# Side-chain swaps in a minibinder against a DUF2147 protein

The target was a DUF2147 domain-containing protein from Lichenihabitans.

Target sequence: MNIRKCLVALAAGYLMTLAPAYAAPKSVIGTWLTEDDAGRIRIELCKPGSDTICGFVVWMKSIKDDDGKIRLDEKNPDTKKRSRQLLGHELILSLKPNEDDRYAGKIYDADNGKSYDVTLWAEEPNEVRVKGCFLHYLCGSQTWKRVTDLAPGQLIGATGQPNGPRRDTE

Starting binder sequence: NKFSFFRLIIKKVLKKLVKNVLNGTEEEVRDYIKEFLKEIGGSGKEFDKEDVDEFFEMLMEAREEVKREEEEEEEQ

Co-folded model of the target and the binder:
């Protein structure tokens, strides 16, 4: 058996199995542009080996308010956290998987410092749906689109590191 | 310039509701909220002051956005 021919055949087969022709699996892991284009949310496992997901604001269309001041997490219920930048805050608070590959739990709204029940899932490889109901009756949803580029000022560091986003508990 | 992902999720529903009170006073908006909550809550469900206040804040934000959009359409 010719070793060169065998290696070429294995490399070609290996490359074909890695080809883009495979549909990407439906996963909520990744970085997502919000429907209003105002933010990019990085979704990851909350801890290695966990089945819960956490999401962080890693980019904002505007990190400054109308007065040119850096936006802060001013409404956070923990007064010690109110001086933190809004960029990098935890938005998706440890959502747990349920049936049908959907995740349920709380999303944090920094504008009023409150958290709301949502369900989040990957409807398509490059789309996640986020659904919530206020008072069990006022229901709506958004579609967030996967992004694979880097926007100016996007946080790229690991969660908890200086150039990364921050956990709400830390 | 607010950064509110949850309100964005339910924005379309809020915009629909607020059109019923687009030109109402704050008292009229609060009365609308209380009437709406009574209808969805039935006889056994209670909504506290915090629920009404939060709903009011969401509707008033949606109302400002609807009015802004209507002004922009008129200027074009």
């Amino acid at each position: 058996m010719n070793i060169r021919k065998c290696l070429v055949a294995l490399a070609a087969g290996y490359l074909m199995t890695l080809a883009p022709a495979y549909a990407a699996p439906k996963s909520v892991i990744g970085t997502w542009l919000t429907e209003d284009d105002a933010g990019r949310i990085r979704i990851e496992l909350c801890k290695p080996g966990s089945d819960t997901i956490c999401g962080f604001v890693v980019w904002m269309k505007s990190i400054k308010d109308d007065d040119g001041k850096i936006r802060l997490d001013e409404k956070n219920p923990d007064t010690k956290k109110r001086s933190r930048q809004l960029l990098g805050h935890e938005l998706i608070l440890s959502l747990k998987p349920n049936e049908d590959d959907r995740y349920a739990g709380k999303i944090y709204d920094a504008d009023n410092g409150k958290s709301y029940d949502v369900t989040l899932w990957a409807e398509e490889p490059n789309e996640v749906r986020v659904k919530g109901c206020f008072l069990h009756y006022l229901c709506g949803s958004q579609t967030w689109k996967r992004v694979t580029d880097l926007a100016p000022g996007q946080l790229i560091g690991a969660t908890g590191q200086p150039n990364g986003p921050r956990r709400d508990t830390e | 310039n607010k950064f509110s992902f949850f309100r964005l999720i339910i924005k379309k529903v809020l915009k629909k509701l607020v059109k019923n009170v687009l030109n109402g006073t704050e008292e009229e908006v609060r009365d609308y909220i209380k009437e709406f909550l009574k209808e969805i809550g039935g006889s056994g469900k209670e909504f506290d002051k915090e629920d009404v206040d939060e709903f009011f804040e969401m509707l008033m934000e949606a109302r400002e956005e609807v009015k802004r959009e209507e002004e922009e359409e008129e200027e074009q």

All structures and binding outcomes described here were computed predictions, not measurements.

## Design 1: L8Q and V13P

Both swaps fell in the binder's first helix, where Leu8 lay against the target's Asp36 and Gln142, and Val13 against its Leu138. The variant was predicted to form a tighter complex than the starting binder and became the incumbent, the base for further swaps.

Gln8 made a backbone hydrogen bond with Gln142, while Pro13 stayed on Leu138. Glutamine may have suited those polar surroundings better than leucine, but neither swap was tested alone.

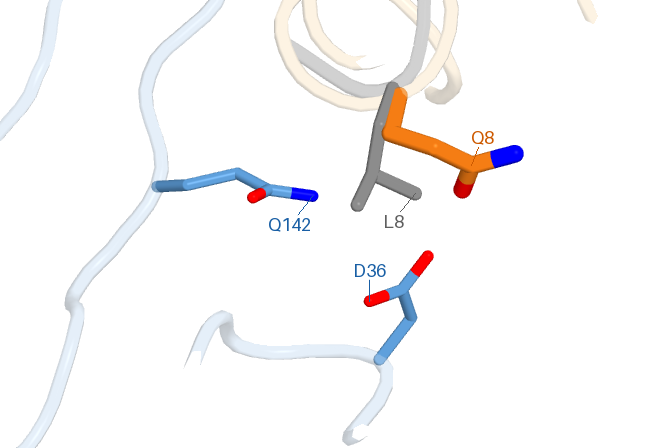
L8Q beside the target's Asp36 and Gln142, with the old side chain gray, the new one orange and target residues blue. Here and below, any dashes link polar atoms that lie close in one sampled model; the description keeps to bonds found in a majority of the models.

## Design 2: F3I and L14Y

Phe3, in the binder's opening loop, touched the target's Ala38, Val57, Met60 and Leu86, while Leu14, in helix 1, grazed its Leu138. The binder bearing both swaps was predicted to stick worse than the incumbent.

Ile3 reached only the target's Met60 and Arg71, and Tyr14 settled on Leu138. Losing the phenyl ring's broad nonpolar contact may have been costly, although tyrosine could also have contributed.

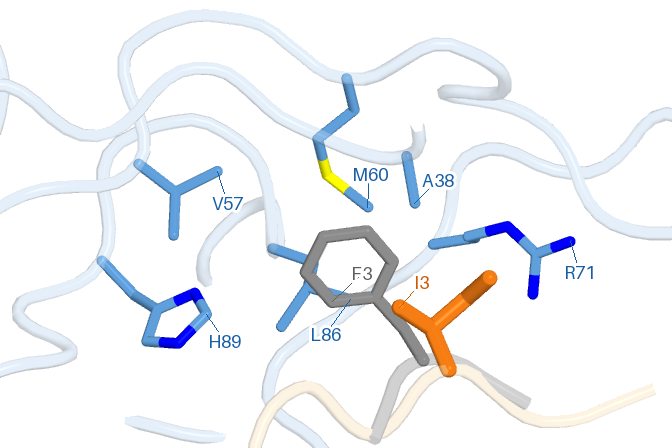
F3I with the target's Ala38, Val57, Met60, Arg71, Leu86 and His89.

## Design 3: K45D

Lys45 sat in a binder loop without lasting target contact. K45D seemed to leave predicted affinity intact, and the incumbent stayed. Aspartate found no stable partner either, which probably explained why reversing the charge mattered so little.

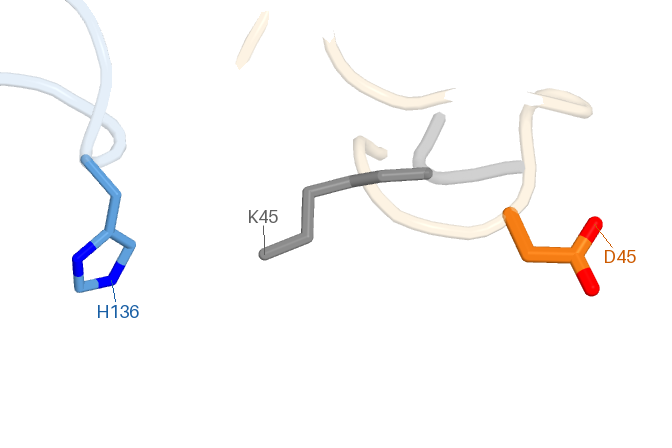
K45D with the target's His136.

## Design 4: I10L

Ile10, in the binder's first helix, rested on the target's Phe134. Swapping it for leucine did not appreciably move predicted binding, so isoleucine stayed.

Leu10 touched both Phe134 and the target's Cys139, while other packing was gained in some places and lost in others. A nonpolar side chain of the same size apparently served about equally well.

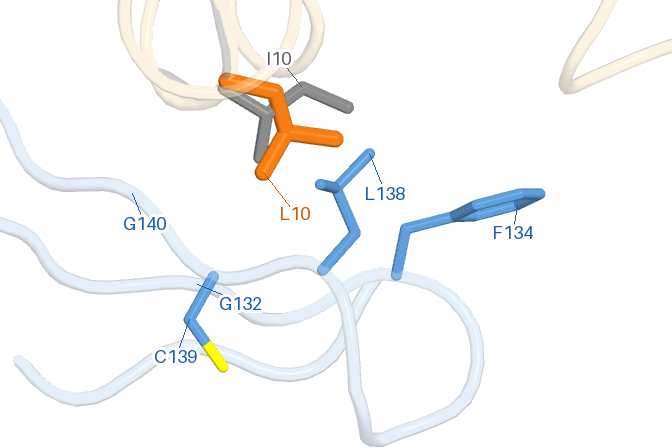
I10L with the target's Gly132, Phe134, Leu138, Cys139 and Gly140.

## Design 5: D51N

Asp51, in the binder's third helix, only brushed the target's Leu135. Relative to the incumbent, D51N seemed to leave modelled complex formation unaffected, and it was not kept. Asn51 merely skimmed the target's Phe134, suggesting that the negative charge had contributed little here.

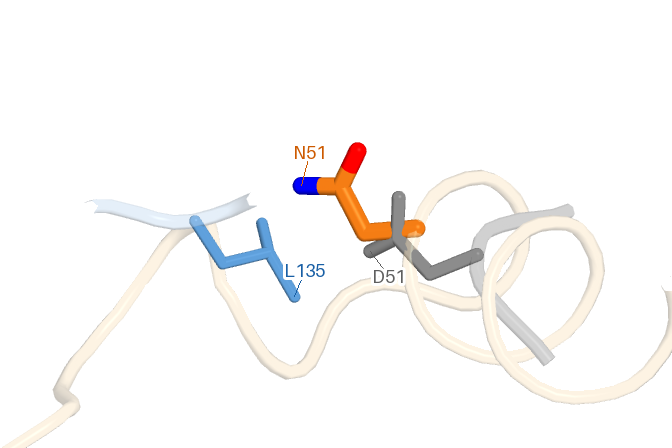
D51N with the target's Leu135.

## Design 6: S4N

Ser4, in the binder's opening loop, hydrogen-bonded to the target's Asp109 and lay against its Asp111. The computed effect of S4N on binding was essentially null, and serine stayed.

Asn4 still met Asp111 but lacked the hydrogen bond. That bond may have been worth little on balance, as often happens when water competes for polar groups.

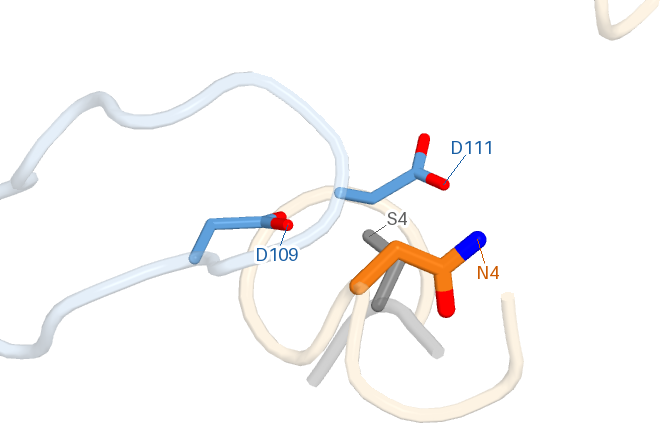
S4N with the target's Asp109 and Asp111.

## Design 7: E54D

Glu54, in the binder's third helix, formed a salt bridge with the target's Lys114, hydrogen-bonded to its Tyr116 and touched its Phe134. The E54D complex was predicted to be tighter than the incumbent's, and the swap was carried forward.

Asp54 kept the salt bridge but left Tyr116 and Phe134 for the target's Asn112. Elsewhere, the binder's Phe3 gained contact with the target's Arg71 and a backbone hydrogen bond to its Asp111. The shorter acid may have let the binder seat better while preserving the charge pair.

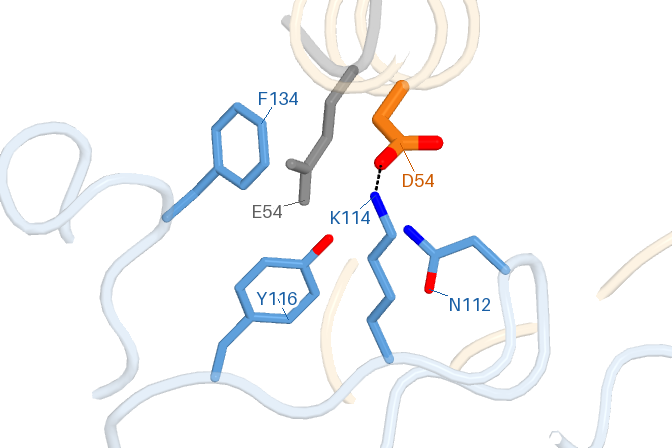
E54D with the target's Asn112, Lys114, Tyr116 and Phe134.

## Design 8: K45M

The binder's loop residue Lys45 now grazed the target's His136. With K45M, the binder was expected to stick less well than the incumbent.

Met45 packed against His136, and the binder's Asn1 gained a hydrogen bond to the backbone of the target's Asp66. These contacts did not explain the decline. Nor did losing the positive charge, since aspartate had been tolerated earlier.

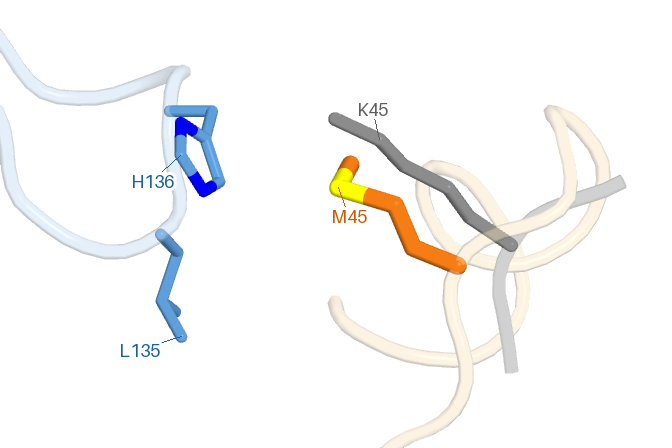
K45M with the target's Leu135 and His136.

## Design 9: F5V and D54V

Phe5, in the binder's first helix, filled a largely nonpolar target pocket including Thr34, Ile41, Val57, Met60 and Leu91. The binder's Asp54 touched the target's Asn112 and paired with its Lys114. Together, the swaps seemed to preserve predicted affinity, and the incumbent stayed.

Val5 touched the target's Thr34, Leu91 and Trp144. Val54 lost the salt bridge but reached the target's Phe134. Either both swaps were tolerated or one offset the other.

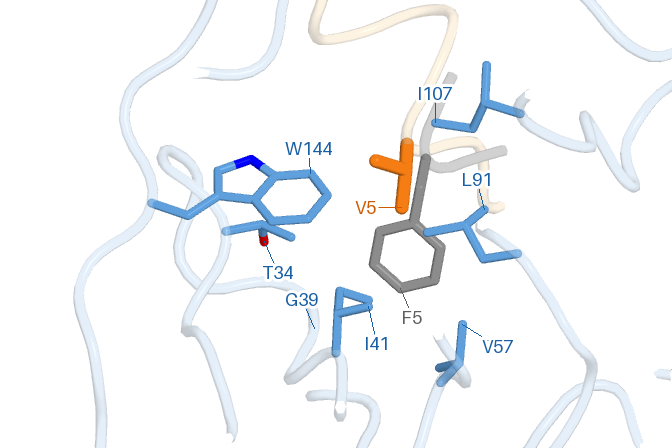
F5V with target residues including Thr34, Ile41, Val57, Leu91 and Trp144.

## Design 10: E57D

Glu57, in the binder's third helix, made only glancing contact with the target's Asp111. Shortening it to aspartate impaired predicted binding.

Asp57 had no lasting partner, and the binder's Arg7 stopped packing against the target's Asp109. The cost may have been indirect, since position 57's own contacts offered little explanation.

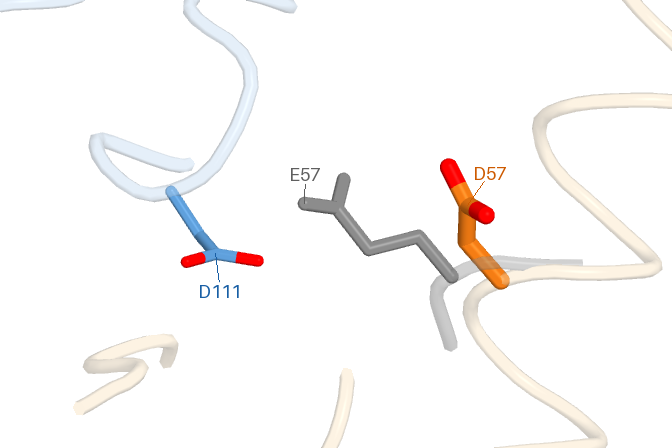
E57D with the target's Asp111.

## Design 11: I40K

Ile40, in the binder's second helix, leaned on the target's Tyr137. Relative to the incumbent, I40K seemed to favor modelled complex formation, and it was kept.

Lys40 still lay against Tyr137. The binder's Leu37 and Asp54 gained contact with the target's Leu135 and Phe134, respectively, while its Ile10 and Phe36 lost packing. Lysine's long carbon chain could plausibly cover the ring while leaving its charge in water, though the surrounding shifts may also have mattered.

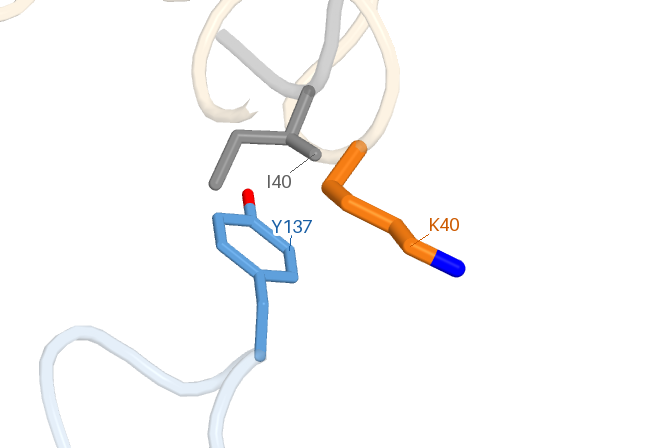
I40K with the target's Tyr137.

## Design 12: L37I

Leu37, in the binder's second helix, now touched the target's Leu135. The predicted effect of L37I on binding was neutral, and leucine stayed. Ile37 held the same contact, suggesting that this spot accepted either branching pattern.

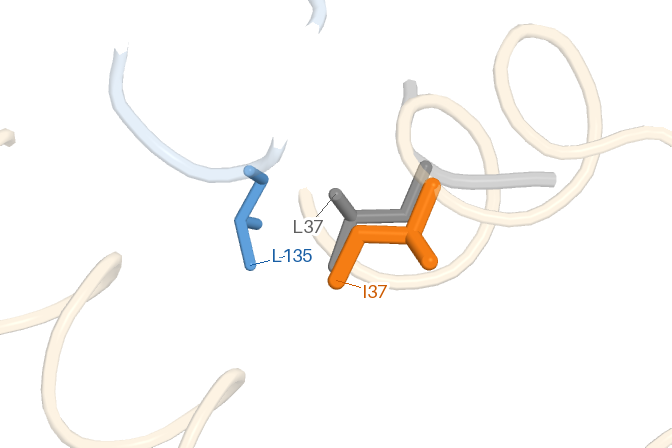
L37I with the target's Leu135.

## Design 13: I10Y

The binder's Ile10 now sat loosely beside the target's Gly132, Phe134, Leu138, Cys139 and Gly140. The I10Y complex was predicted to be far less tight than the incumbent's.

Tyr10 pressed against much of this stretch and hydrogen-bonded to the Phe134 backbone. However, the binder's Lys2 and Phe3 lost their backbone hydrogen bonds to the target's Arg71 and Asp111. The bulky ring may have levered the opening loop out of place, outweighing the local gains.

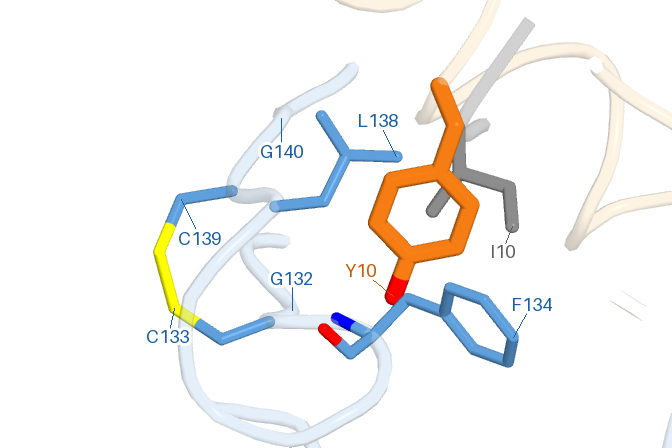
I10Y with the target's Gly132, Cys133, Phe134, Leu138, Cys139 and Gly140.

## Design 14: I10L and M58F

These swaps changed the binder's loosely seated Ile10 and, in helix 3, its Met58, which rested on the target's Tyr116 and Phe134. The binder bearing both was predicted to stick worse than the incumbent.

Leu10 met the target's Cys139 and Phe58 kept methionine's partners, but the binder's Phe5 lost the target's Met60 and His89. The rigid ring at 58 was the likelier cause, since I10L alone had been neutral, although on an earlier incumbent.

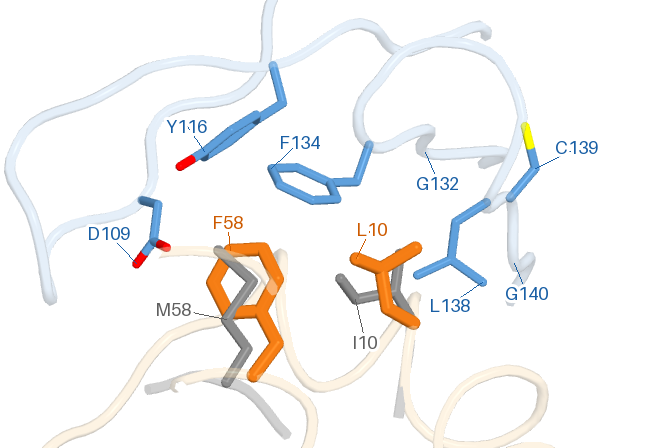
M58F and I10L with target residues including Tyr116, Phe134 and Cys139.

## Design 15: E61D

Glu61, in the binder's third helix, held its negative charge near the target's likewise negative Asp111. E61D seemed to leave computed affinity unchanged and was not kept. Asp61 made no lasting target contact, so any repulsion it relieved had probably been weak.

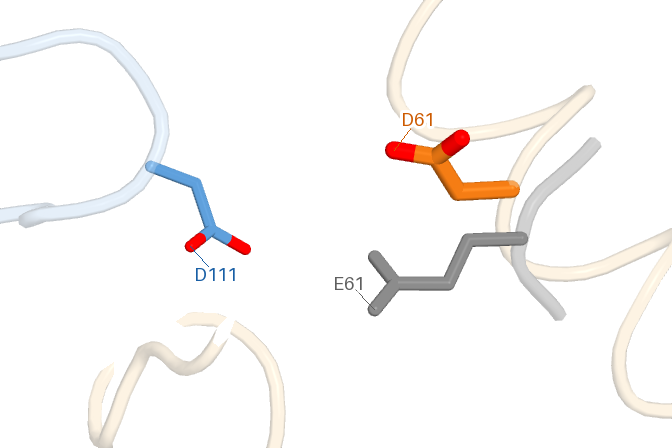
E61D with the target's Asp111.

## Design 16: D51E and F55E

In the binder's third helix, Asp51 now touched the target's Leu135, and Phe55 covered its Phe134 and Leu138. The paired swaps severely impaired predicted binding.

Glu51 hydrogen-bonded to the target's His136, and Glu55 lay against Phe134 and Leu135. Replacing an aromatic ring with a charge on this greasy surface probably carried a heavy desolvation cost, though neither swap was isolated.

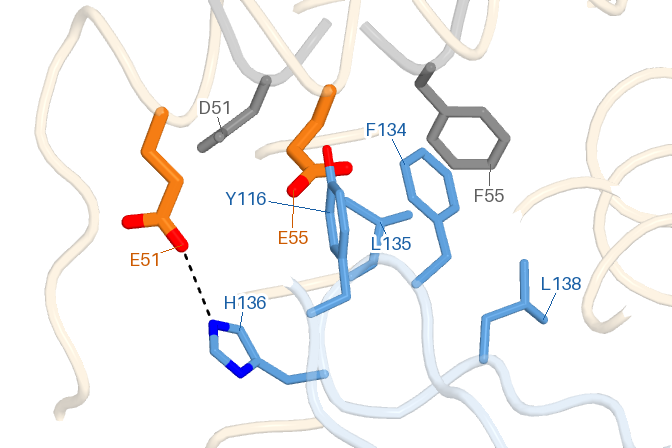
F55E and D51E with the target's Tyr116, Phe134, Leu135, His136 and Leu138.

## Design 17: L14E

Leu14, in the binder's first helix, now packed against the target's Leu138. Relative to the incumbent, L14E seemed to strongly disfavor modelled complex formation.

The variant could not be placed reliably on the target, so its contacts were unknown. A carboxylate was presumably a poor partner for Leu138, which offered nothing to replace lost water.

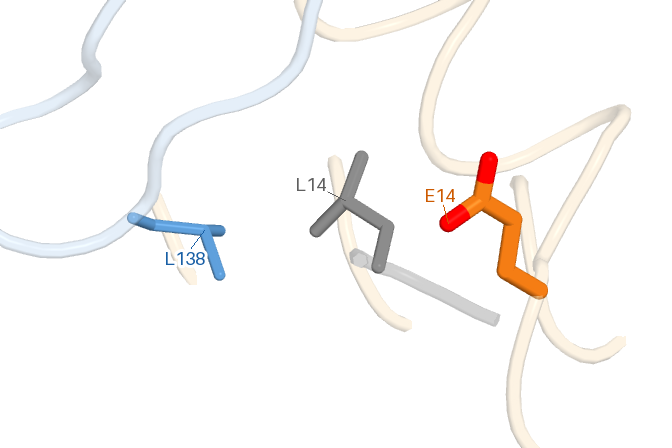
L14E laid onto the incumbent's pose, with the target's Leu138.

## Design 18: F5L and E50A

The binder's Phe5 occupied its broad pocket, while Glu50, in helix 3, formed a salt bridge with the target's Lys114. The predicted effect of the two swaps on binding was strongly unfavorable.

Leu5 touched the target's Leu91, Ile107 and Trp144, Ala50 lost the salt bridge, and the binder's opening loop lost backbone hydrogen bonds. Because a design with the even smaller Val5 had held up, shrinking position 5 was not a sufficient explanation. Losing Glu50 may have mattered, but the effects could not be separated.

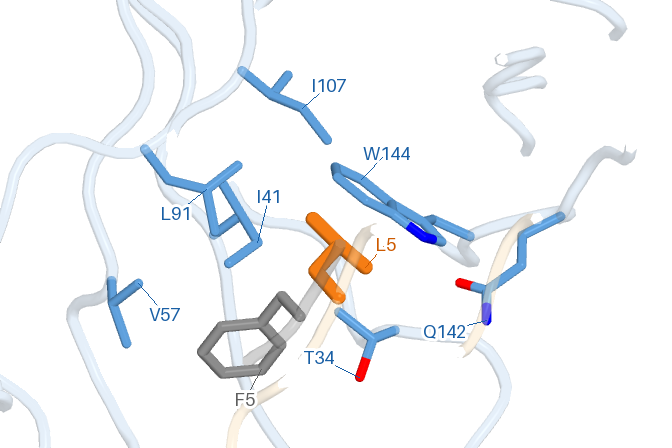
F5L with target residues including Ile41, Val57, Leu91, Ile107 and Trp144.

## The resulting binder: L8Q, V13P, I40K and E54D

Design 11 was the best overall. It carried these four swaps and was predicted to bind far better than the starting binder, with a confidently modelled interface.

Final sequence: NKFSFFRQIIKKPLKKLVKNVLNGTEEEVRDYIKEFLKEKGGSGKEFDKEDVDDFFEMLMEAREEVKREEEEEEEQ

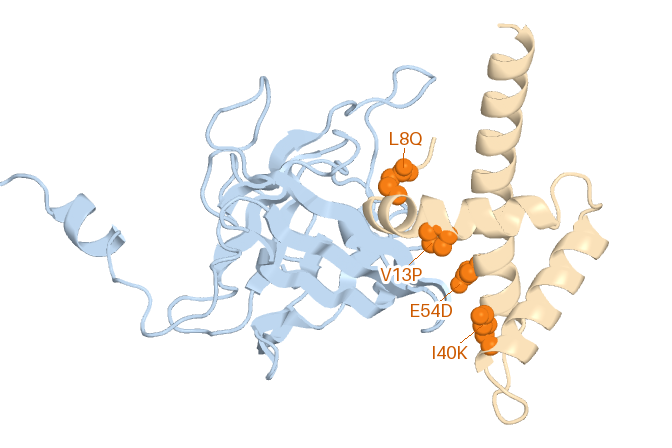
The whole final complex, with the target pale blue, the binder pale orange and side chains that differ from the start as orange spheres.

## What the target wanted from a binder

The predictions favored nonpolar cover over two target surfaces. The binder's Phe3 and Phe5 covered the region around Ala38, Met60 and Leu91. Its Phe6, Pro13, Leu14, Leu17, Leu37, Phe55 and Met58 covered the region around Tyr116, Phe134, Leu135 and Leu138.

Polar contacts framed this packing. The binder's opening loop and Ile9 made backbone hydrogen bonds, its Arg7 paired with the target's Asp109 and Asp111, and its Glu50 and Asp54 paired with the target's Lys114. The predictions preferred aspartate over glutamate at binder position 54, lysine over isoleucine at 40, and Gln8 with Pro13 as a pair.

They disfavored an acid at 14 and probably at 55, tyrosine in place of a medium aliphatic side chain at 10, methionine at 45 and aspartate at 57. The pairs F3I with L14Y, I10L with M58F, and F5L with E50A also fared poorly. Extra local contact did not reliably improve predicted binding, especially when the opening loop lost its backbone hydrogen bonds.